Q: A loop asparagine sits beside the helices at this site on the target, a DNA-binding helix-turn-helix protein from Capnocytophaga. What favors an antibody Fv against it?

The target: MNNNEILERIKKIRNLRGVKQEYIALQMGMSQSTYSKIENGNQKLTFEVIEKIADVLNIPINHLTQKGIQIIL

The starting Fv, each chain numbered sequentially: VH: EVQLLESGGGLVQPGGSLRLSCAASGFTLSDYNMNWVRQAPGKGLEWVSSIRRILGNTYYADSVKGRFTISRDNSKNTLYLQMNSLRAEDTAVYYCAGIRYSIGFDVWGQGTTVTVSS VL: DIQMTQSPSSLSASVGDRVTITCRSSQRISNILNWYQQKPGKAPKLLIFVADRLASGVPSRFRGSGSETDFTLTISGLQPEDSATYYCQQYYYFFFTFGGGTKVEIK

Predicted complex (target, then binder):
């Protein structure tokens, strides 16, 4: 999947979990402003970052990265 | 059916050790952030320890840090709590609990009882 | 350390009543507050997560609200099966902290 598709899934799951960007940033050890740049596509999305986000959001990493998977909450 | 089943509780003297097990069935343990939560007789709930599913990081309440170790064996689909240097205040029902779809404990076992007394 | 203070510690109410339980955090925790129900001799059950979202299978008479430091669990139309102890719990700073619990009894 391309990064834009992954970021759209991240936003969807964050909203479904009911948490704010500030919470994810805190759990990842970064500023909210840095996380916002990543989530909005203004900073590089690495696999390490995807892993950390998946862990914080309590979702299998392949639900963020694998094409054709329906996200079930 | 998703189930967690704790075992390994019992009576132990202060300074002793026990190893608790939590067998998961109906799901893969590595899909959860796994936790131990305890409840002393007549008291409220106290979180004890966590292990994160993806990165495997472990976290401990201050009351048990350095004495308890959380671990998992994914091949056996089992979570463990190694409890060393046990104290009377560790007497409690110990629950295995998981976080799967929410930010809260949405799967619980029925608990196993640990009694620490002379 | 984040301390969670629940109020009241116990209450007694009649079937059909509206019951309100409060939880206060010693620090701002955004909306990362959960509520659990525990019946005697049973494991806790998740009721509400992230302040105001119902867990699966939880009746709509349960409602959560609040943010930052002050949170409320409301039961509208209390039923006999709602006799239990209710716990709030935070997960904002890598650790879980429970409130002291509120015991709800039916008159």
């Amino acid at each position: 999947m391309n990064n834009n598709e992954i970021l759209e899934r991240i936003k969807k799951i964050r909203n479904l979990r009911g948490v704010k960007q500030e919470y994810i940033a805190l759990q990842m050890g970064m500023s909210q402003s840095t996380y916002s740049k990543i989530e909005n596509g203004n900073q590089k999305l690495t696999f390490e970052v995807i892993e950390k986000i998946a862990d914080v959001l309590n979702i299998p990493i392949n639900h963020l990265t694998q094409k054709g998977i329906q996200i079930i909450l | 059916e998703v189930q967690l089943l704790e075992s390994g509780g019992g009576l132990v003297q202060p300074g002793g050790s026990l190893r608790l097990s939590c067998a998961a069935s109906g799901f893969t343990l590595s899909d959860y952030n796994m936790n131990w939560v305890r409840q002393a007789p007549g008291k409220g709930l106290e979180w004890v320890s966590s292990i994160r599913r993806i990165l495997g990081n472990t976290y401990y309440a201050d009351s048990v840090k350095g004495r308890f170790t959380i671990s998992r064996d994914n091949s056996k689909n089992t979570l463990y709590l190694q409890m060393n240097s046990l104290r009377a205040e560790d007497t409690a029902v110990y629950y295995c609990a998981g976080i799967r779809y929410s930010i809260g404990f949405d799967v619980w076992g029925q608990g196993t009882t640990v009694t620490v007394s002379s | 350390d984040i301390q969670m203070t629940q109020s009241p510690s116990s209450l007694s109410a009649s079937v059909g009543d509206r019951v309100t339980i409060t939880c206060r955090s010693s620090q701002r925790i955004s909306n990362i507050l959960n509520w659990y129900q525990q019946k005697p001799g049973k494991a806790p059950k998740l009721l509400i997560f992230v302040a105001d979202r119902l867990a699966s299978g939880v009746p709509s008479r349960f409602r959560g609200s609040g943010s930052e430091t002050d949170f409320t669990l409301t039961i509208s139309g209390l039923q006999p099966e709602d006799s239990a102890t209710y716990y709030c719990q935070q997960y904002y700073y890598f650790f879980f902290t429970f409130g002291g619990g509120t015991k709800v009894e039916i008159k």

A: We can judge only from predictions. Structures and outcomes alike are computed, not measured.

Q: In the first trial, how does glutamine in place of light-chain Tyr92 stack up against the parent sequence, the best design so far?

A: Behind it in predicted binding. The CDR-L3 tyrosine rests against target Tyr23 and Leu26, its backbone hydrogen-bonding to Gln27. The variant cannot be placed reliably; glutamine may be too polar for this patch.

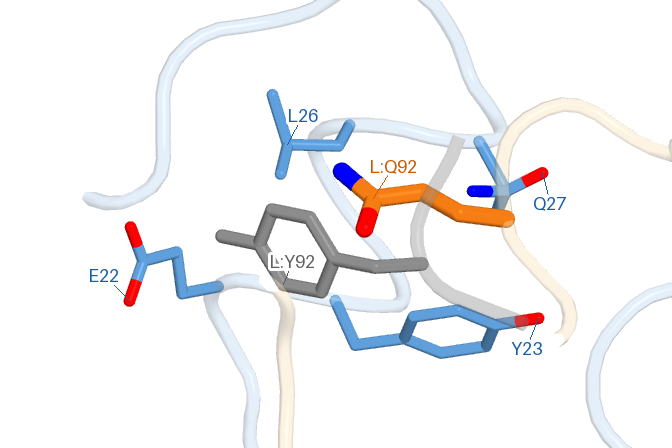
Glutamine replacing light-chain Tyr92 near target Tyr23, Leu26 and Gln27, with old side chains gray, new ones orange and target residues blue. Only one of the repeated predictions is pictured each time, with dashes for its possible hydrogen bonds; the discussion ignores those that don't recur across predictions.

Q: Do glutamate in place of heavy-chain Arg53 and tyrosine in place of Ile54 weaken binding?

A: Yes, as modelled. In CDR-H2, Arg53 hydrogen-bonds to target Asn58 and the Ala54 and Ile59 backbones, while Ile54 touches Ala54 and Asp55. The variant's position is uncertain. Glutamate might repel Asp55, but this trial cannot separate the substitutions.

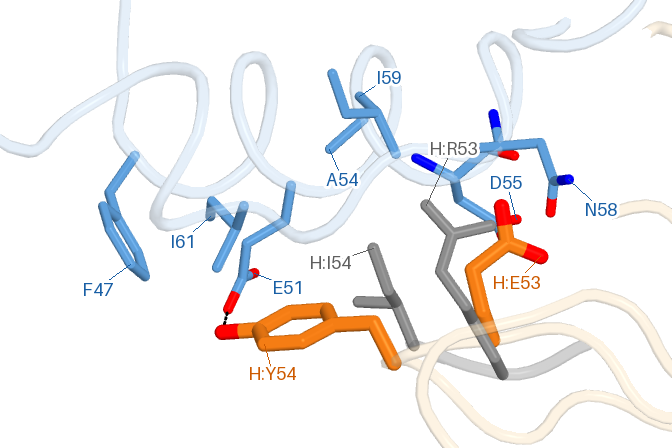
Heavy-chain Glu53 and Tyr54 near target Ala54, Asp55, Asn58 and Ile59.

Q: Rate glycine in place of light-chain Arg53, with alanine in place of Tyr93: helps, hurts or neutral?

A: Predicted to hurt. The CDR-L2 arginine hydrogen-bonds to the target's Asn15 and Leu16 backbones, and Tyr93 covers Leu26. No dependable arrangement emerges, and either lost side chain could be responsible.

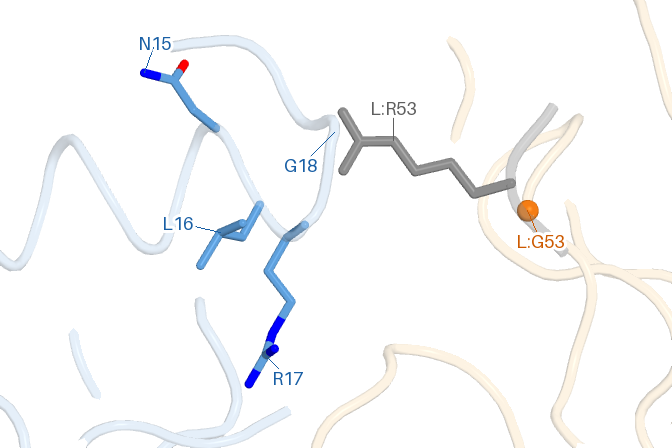
Glycine replacing light-chain Arg53 near target Asn15 and Leu16.

Q: Say whether isoleucine in place of light-chain Tyr91, with serine in place of Tyr93, hurts or helps.

A: Neither, by prediction. Tyr91 only grazes target Tyr23, whereas Ile91 hydrogen-bonds to it through the backbone. Ser93 gives up Leu26 and brushes Gln27, and heavy-chain Tyr101 leaves target Leu73. Gains and losses may cancel.

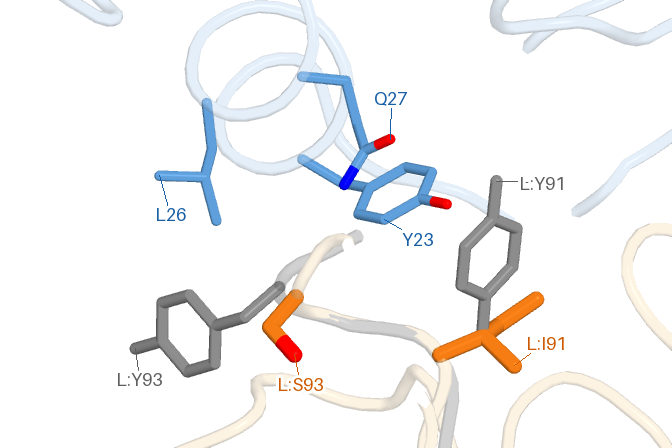
Light-chain Ile91 and Ser93 near target Tyr23, Leu26 and Gln27.

Q: With glutamate in place of light-chain Ile32, is the binder stronger or weaker?

A: Weaker, computationally. This CDR-L1 isoleucine lies against target Val19 and Tyr23, and the variant finds no convincing fit. Burying a charge against those nonpolar surfaces is probably costly.

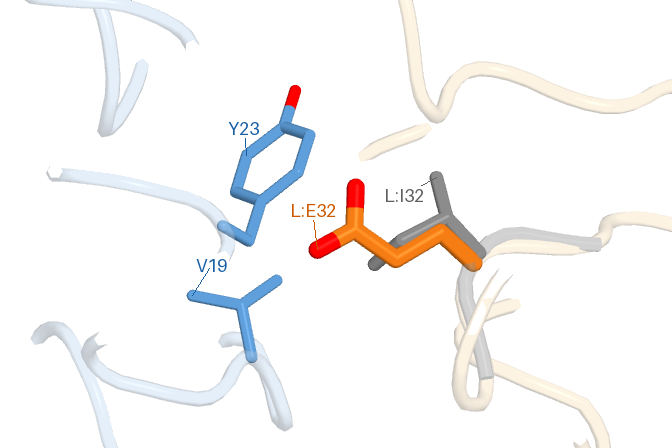
Glutamate replacing light-chain Ile32, overlaid on the parent's pose beside target Val19 and Tyr23.

Q: How do serines in place of light-chain Tyr93 and Phe94 compare with the parent sequence?

A: They are predicted to fall behind. The rings meet target Leu26 and Gln27 respectively, and without them the binding position is unclear. Ser93 is tolerated alongside Ile91, so losing Phe94, or both rings together, may be the problem.

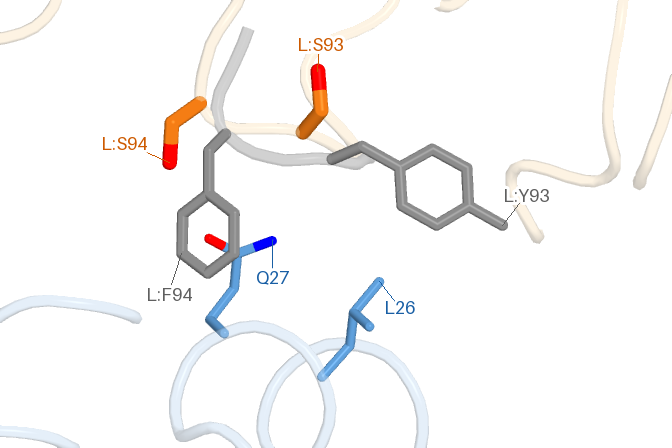
Light-chain Ser93 and Ser94 near target Leu26 and Gln27.

Q: Does tyrosine in place of heavy-chain Ile54, alone, weaken binding?

A: No, predicted binding is equivalent. The position trades target Ala54 and Asp55 for Pro60 and Ile61, adding a hydrogen bond to Ile61's backbone. That points to glutamate as the likelier difficulty in the earlier pair.

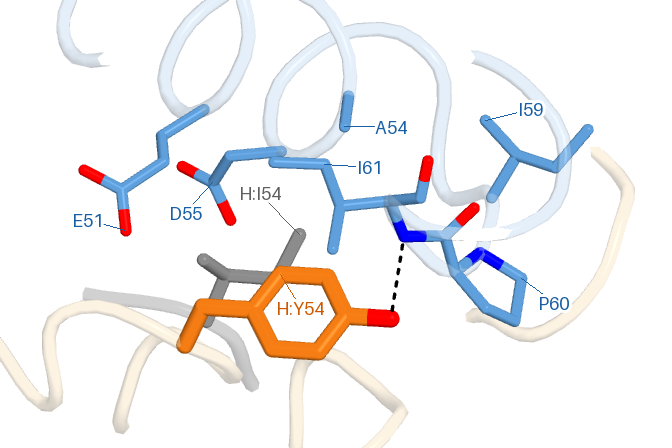
Tyrosine replacing heavy-chain Ile54 near target Asp55, Pro60 and Ile61.

Q: How would you rate threonine in place of heavy-chain Ile54?

A: Neutral in the prediction. Threonine merely skims target Glu51 and Asp55. Heavy-chain Arg53 loses its bond to target Ala54, while heavy-chain Asp31 gains contact with Pro60. Position 54 seems accommodating.

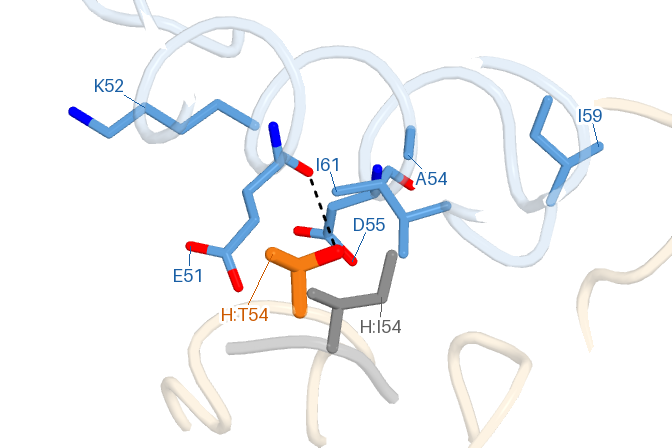
Threonine replacing heavy-chain Ile54 near target Glu51, Ala54 and Asp55.

Q: Does leucine in place of heavy-chain Arg53, with valine in place of Ile54, hurt or help?

A: It is predicted to help, and both substitutions enter the parent sequence. Leucine sheds arginine's hydrogen bonds but still nestles against target Asn58 and Ile59. Valine keeps Ala54 and Asp55 and adds Glu51. Both backbones now hydrogen-bond to Asp55, and heavy-chain Asp31 reaches Pro60. The loop may sit more snugly, though neither substitution can be credited alone.

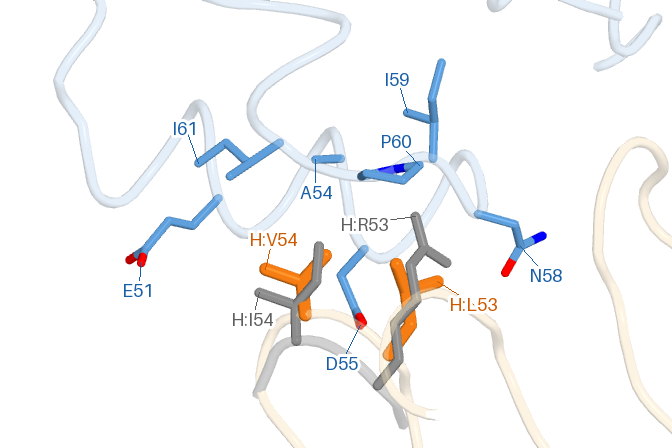
Heavy-chain Leu53 and Val54 near target Glu51, Asp55, Asn58 and Ile59.

Q: Would isoleucine in place of heavy-chain Arg52 make a stronger or weaker binder?

A: Much weaker, as computed. Arginine lies along target Asp55, forming a salt bridge with it and a hydrogen bond to its backbone. Isoleucine's side chain can form neither, which plausibly explains why no trustworthy complex appears.

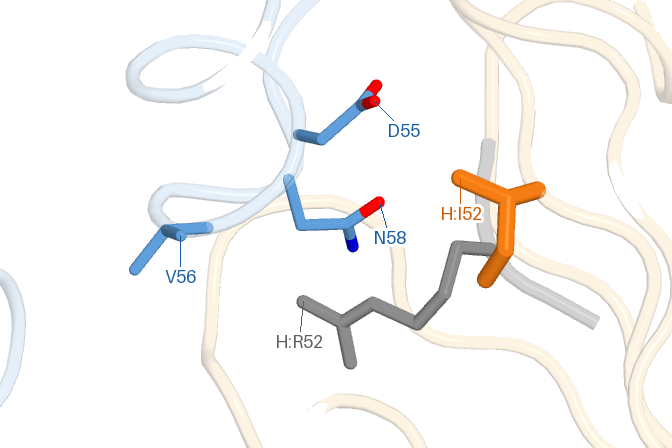
Isoleucine replacing heavy-chain Arg52 near target Asp55, Val56 and Asn58.

Q: Where does asparagine in place of light-chain Arg53 stand against the parent sequence?

A: Behind it, in the model. The bonds to the target's Asn15 and Leu16 backbones vanish, and asparagine holds no lasting contact. Heavy-chain Leu55 gains target Glu51 and light-chain Tyr93 bonds to Gln27, without making up the loss. Like glycine, asparagine probably lacks the reach.

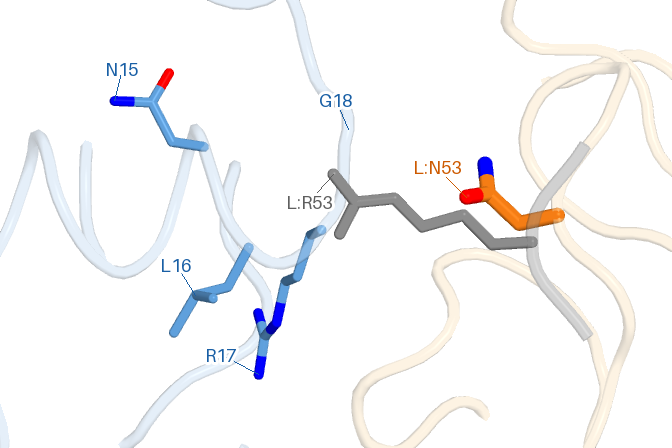
Asparagine replacing light-chain Arg53 near target Asn15 and Leu16.

Q: Does glycine in place of light-chain Tyr91 weaken binding?

A: No, predicted binding is stronger, and Gly91 joins the parent sequence. Tyrosine only brushes target Tyr23 and Gln27, and glycine brushes just Tyr23. The contacts do not explain the gain.

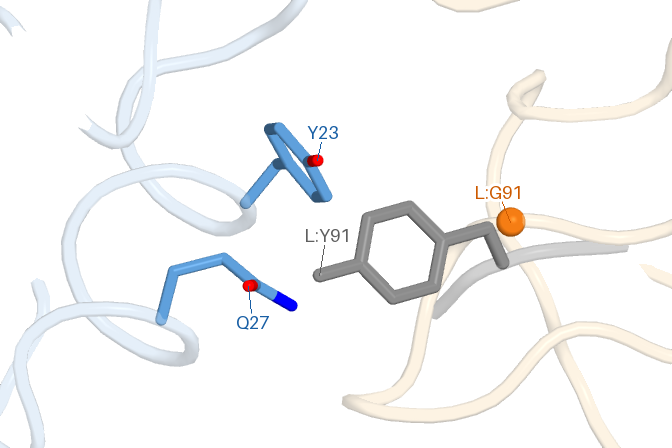
Glycine replacing light-chain Tyr91 near target Tyr23 and Gln27.

Q: Rate isoleucine in place of light-chain Tyr92.

A: Predicted neutral. Tyrosine's contact with target Tyr23 and its hydrogen bonds to Glu22 and Gln27 go, leaving light touches on Leu26 and Gln27. Neighbors may compensate: light-chain Tyr93's backbone bonds to Gln27, and Phe94 meets target Val56. Nonpolar isoleucine seems more acceptable than glutamine, although the parent sequences differ.

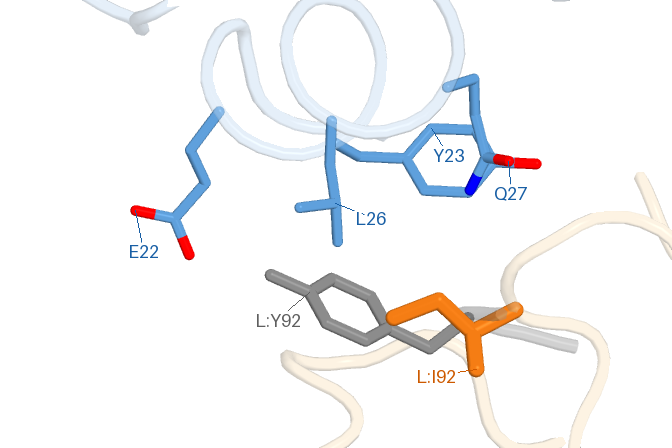
Isoleucine replacing light-chain Tyr92 near target Glu22, Tyr23, Leu26 and Gln27.

Q: Say whether tyrosine in place of heavy-chain Asn33 hurts or helps.

A: It helps predicted binding and is carried forward. In the parent sequence this CDR-H1 asparagine scarcely reaches target Asn58, whereas the ring settles against it, probably filling spare room. Heavy-chain Ile103 gains target Arg17, and light-chain Ser30 and Tyr93 hydrogen-bond to Glu22 and Gln27 respectively. Heavy-chain Arg52 loses its salt bridge, so its value apparently goes beyond charge pairing.

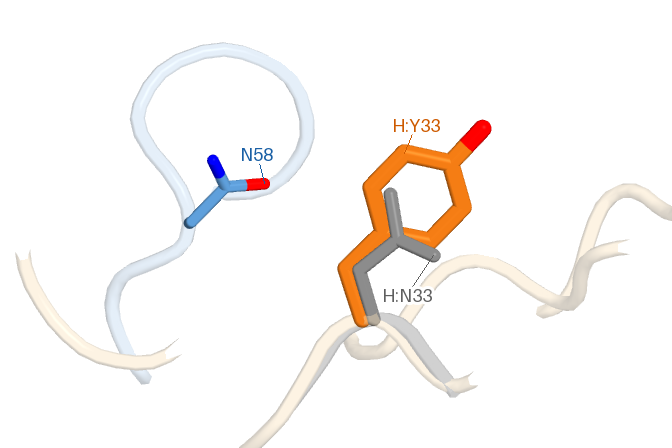
Tyrosine replacing heavy-chain Asn33 beside target Asn58.

Q: With threonine in place of heavy-chain Leu55 and histidine in place of light-chain Phe49, is binding stronger or weaker?

A: Neither; it is modelled as comparable. Threonine keeps target Glu51 and Asp55, loses Lys52 and adds a hydrogen bond to Asp55. Framework Phe49 only grazes target Arg17, and histidine makes no consistent contact. Elsewhere, heavy-chain Val54 gains target Ile61, while heavy-chain Arg52 loses its bond to Asn58 and contacts with Leu73 and Gly18 lapse. These shifts seem to balance.

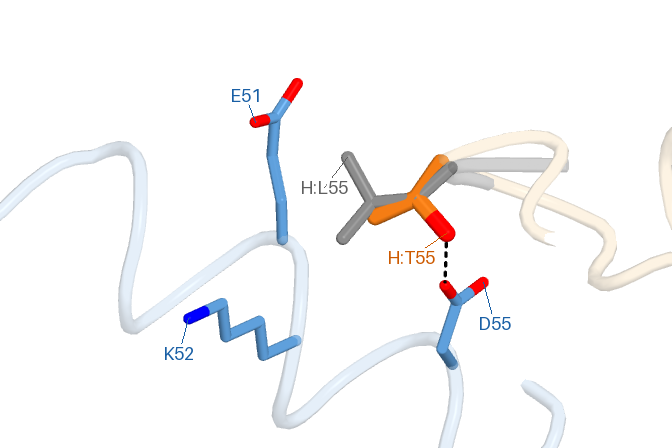
Threonine replacing heavy-chain Leu55 near target Glu51, Lys52 and Asp55.

Q: How does glutamine in place of heavy-chain Leu55, with glycine in place of Arg100, stack up?

A: Far behind the parent sequence in predicted binding. Leucine's close fit with target Glu51, Lys52 and Asp55, backbone bond included, dwindles to glancing contact with the last two. Position 100, in CDR-H3, only skims target Arg17 and Asn58 either way. Heavy-chain Leu53 also loses target Pro60, and Ile103 loses Val19. Poorer packing or a floppier CDR-H3 could be responsible.

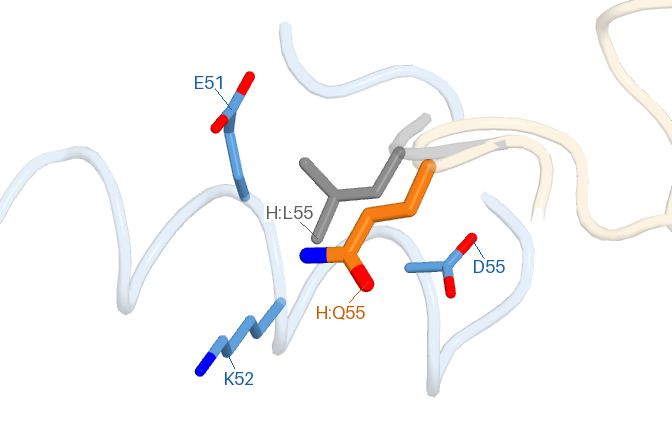
Glutamine replacing heavy-chain Leu55 near target Glu51, Lys52 and Asp55.

Q: Which design is best overall?

A: The one carrying heavy-chain Tyr33, Leu53 and Val54 with light-chain Gly91. Its interface is confidently modelled, and its predicted binding is far better than the starting design's.

Its sequence: VH: EVQLLESGGGLVQPGGSLRLSCAASGFTLSDYYMNWVRQAPGKGLEWVSSIRLVLGNTYYADSVKGRFTISRDNSKNTLYLQMNSLRAEDTAVYYCAGIRYSIGFDVWGQGTTVTVSS VL: DIQMTQSPSSLSASVGDRVTITCRSSQRISNILNWYQQKPGKAPKLLIFVADRLASGVPSRFRGSGSETDFTLTISGLQPEDSATYYCQQGYYFFFTFGGGTKVEIK

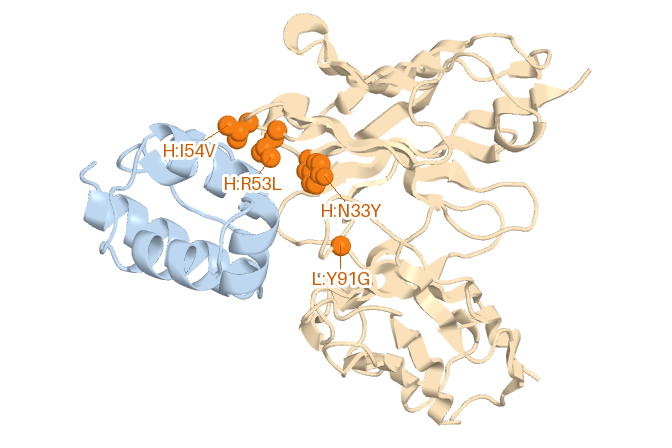
The final complex, with the target pale blue, the binder pale orange and side chains that differ from the start as orange spheres.

Q: What does this target want from a binder?

A: Around target Asp55 and Asn58, the predictions favor a heavy chain with a ring at 33, a long hydrogen-bonding arginine at 52, and leucine at 53 paired with valine at 54. Position 54 also tolerates other sizes, and 55 suits leucine or possibly threonine, its backbone bonded to Asp55.

In the light chain, they favor arginine at 53 to reach the target's Asn15 and Leu16 backbones, nonpolar side chains at 32 and 92 for the Val19, Tyr23 and Leu26 patch, and glycine at 91.

They disfavor replacing either arginine with the shorter residues tried, putting glutamate at light-chain 32 or probably heavy-chain 53, and putting glutamine at light-chain 92. They also weigh against stripping both rings from light-chain 93 and 94, or combining heavy-chain Gln55 with Gly100.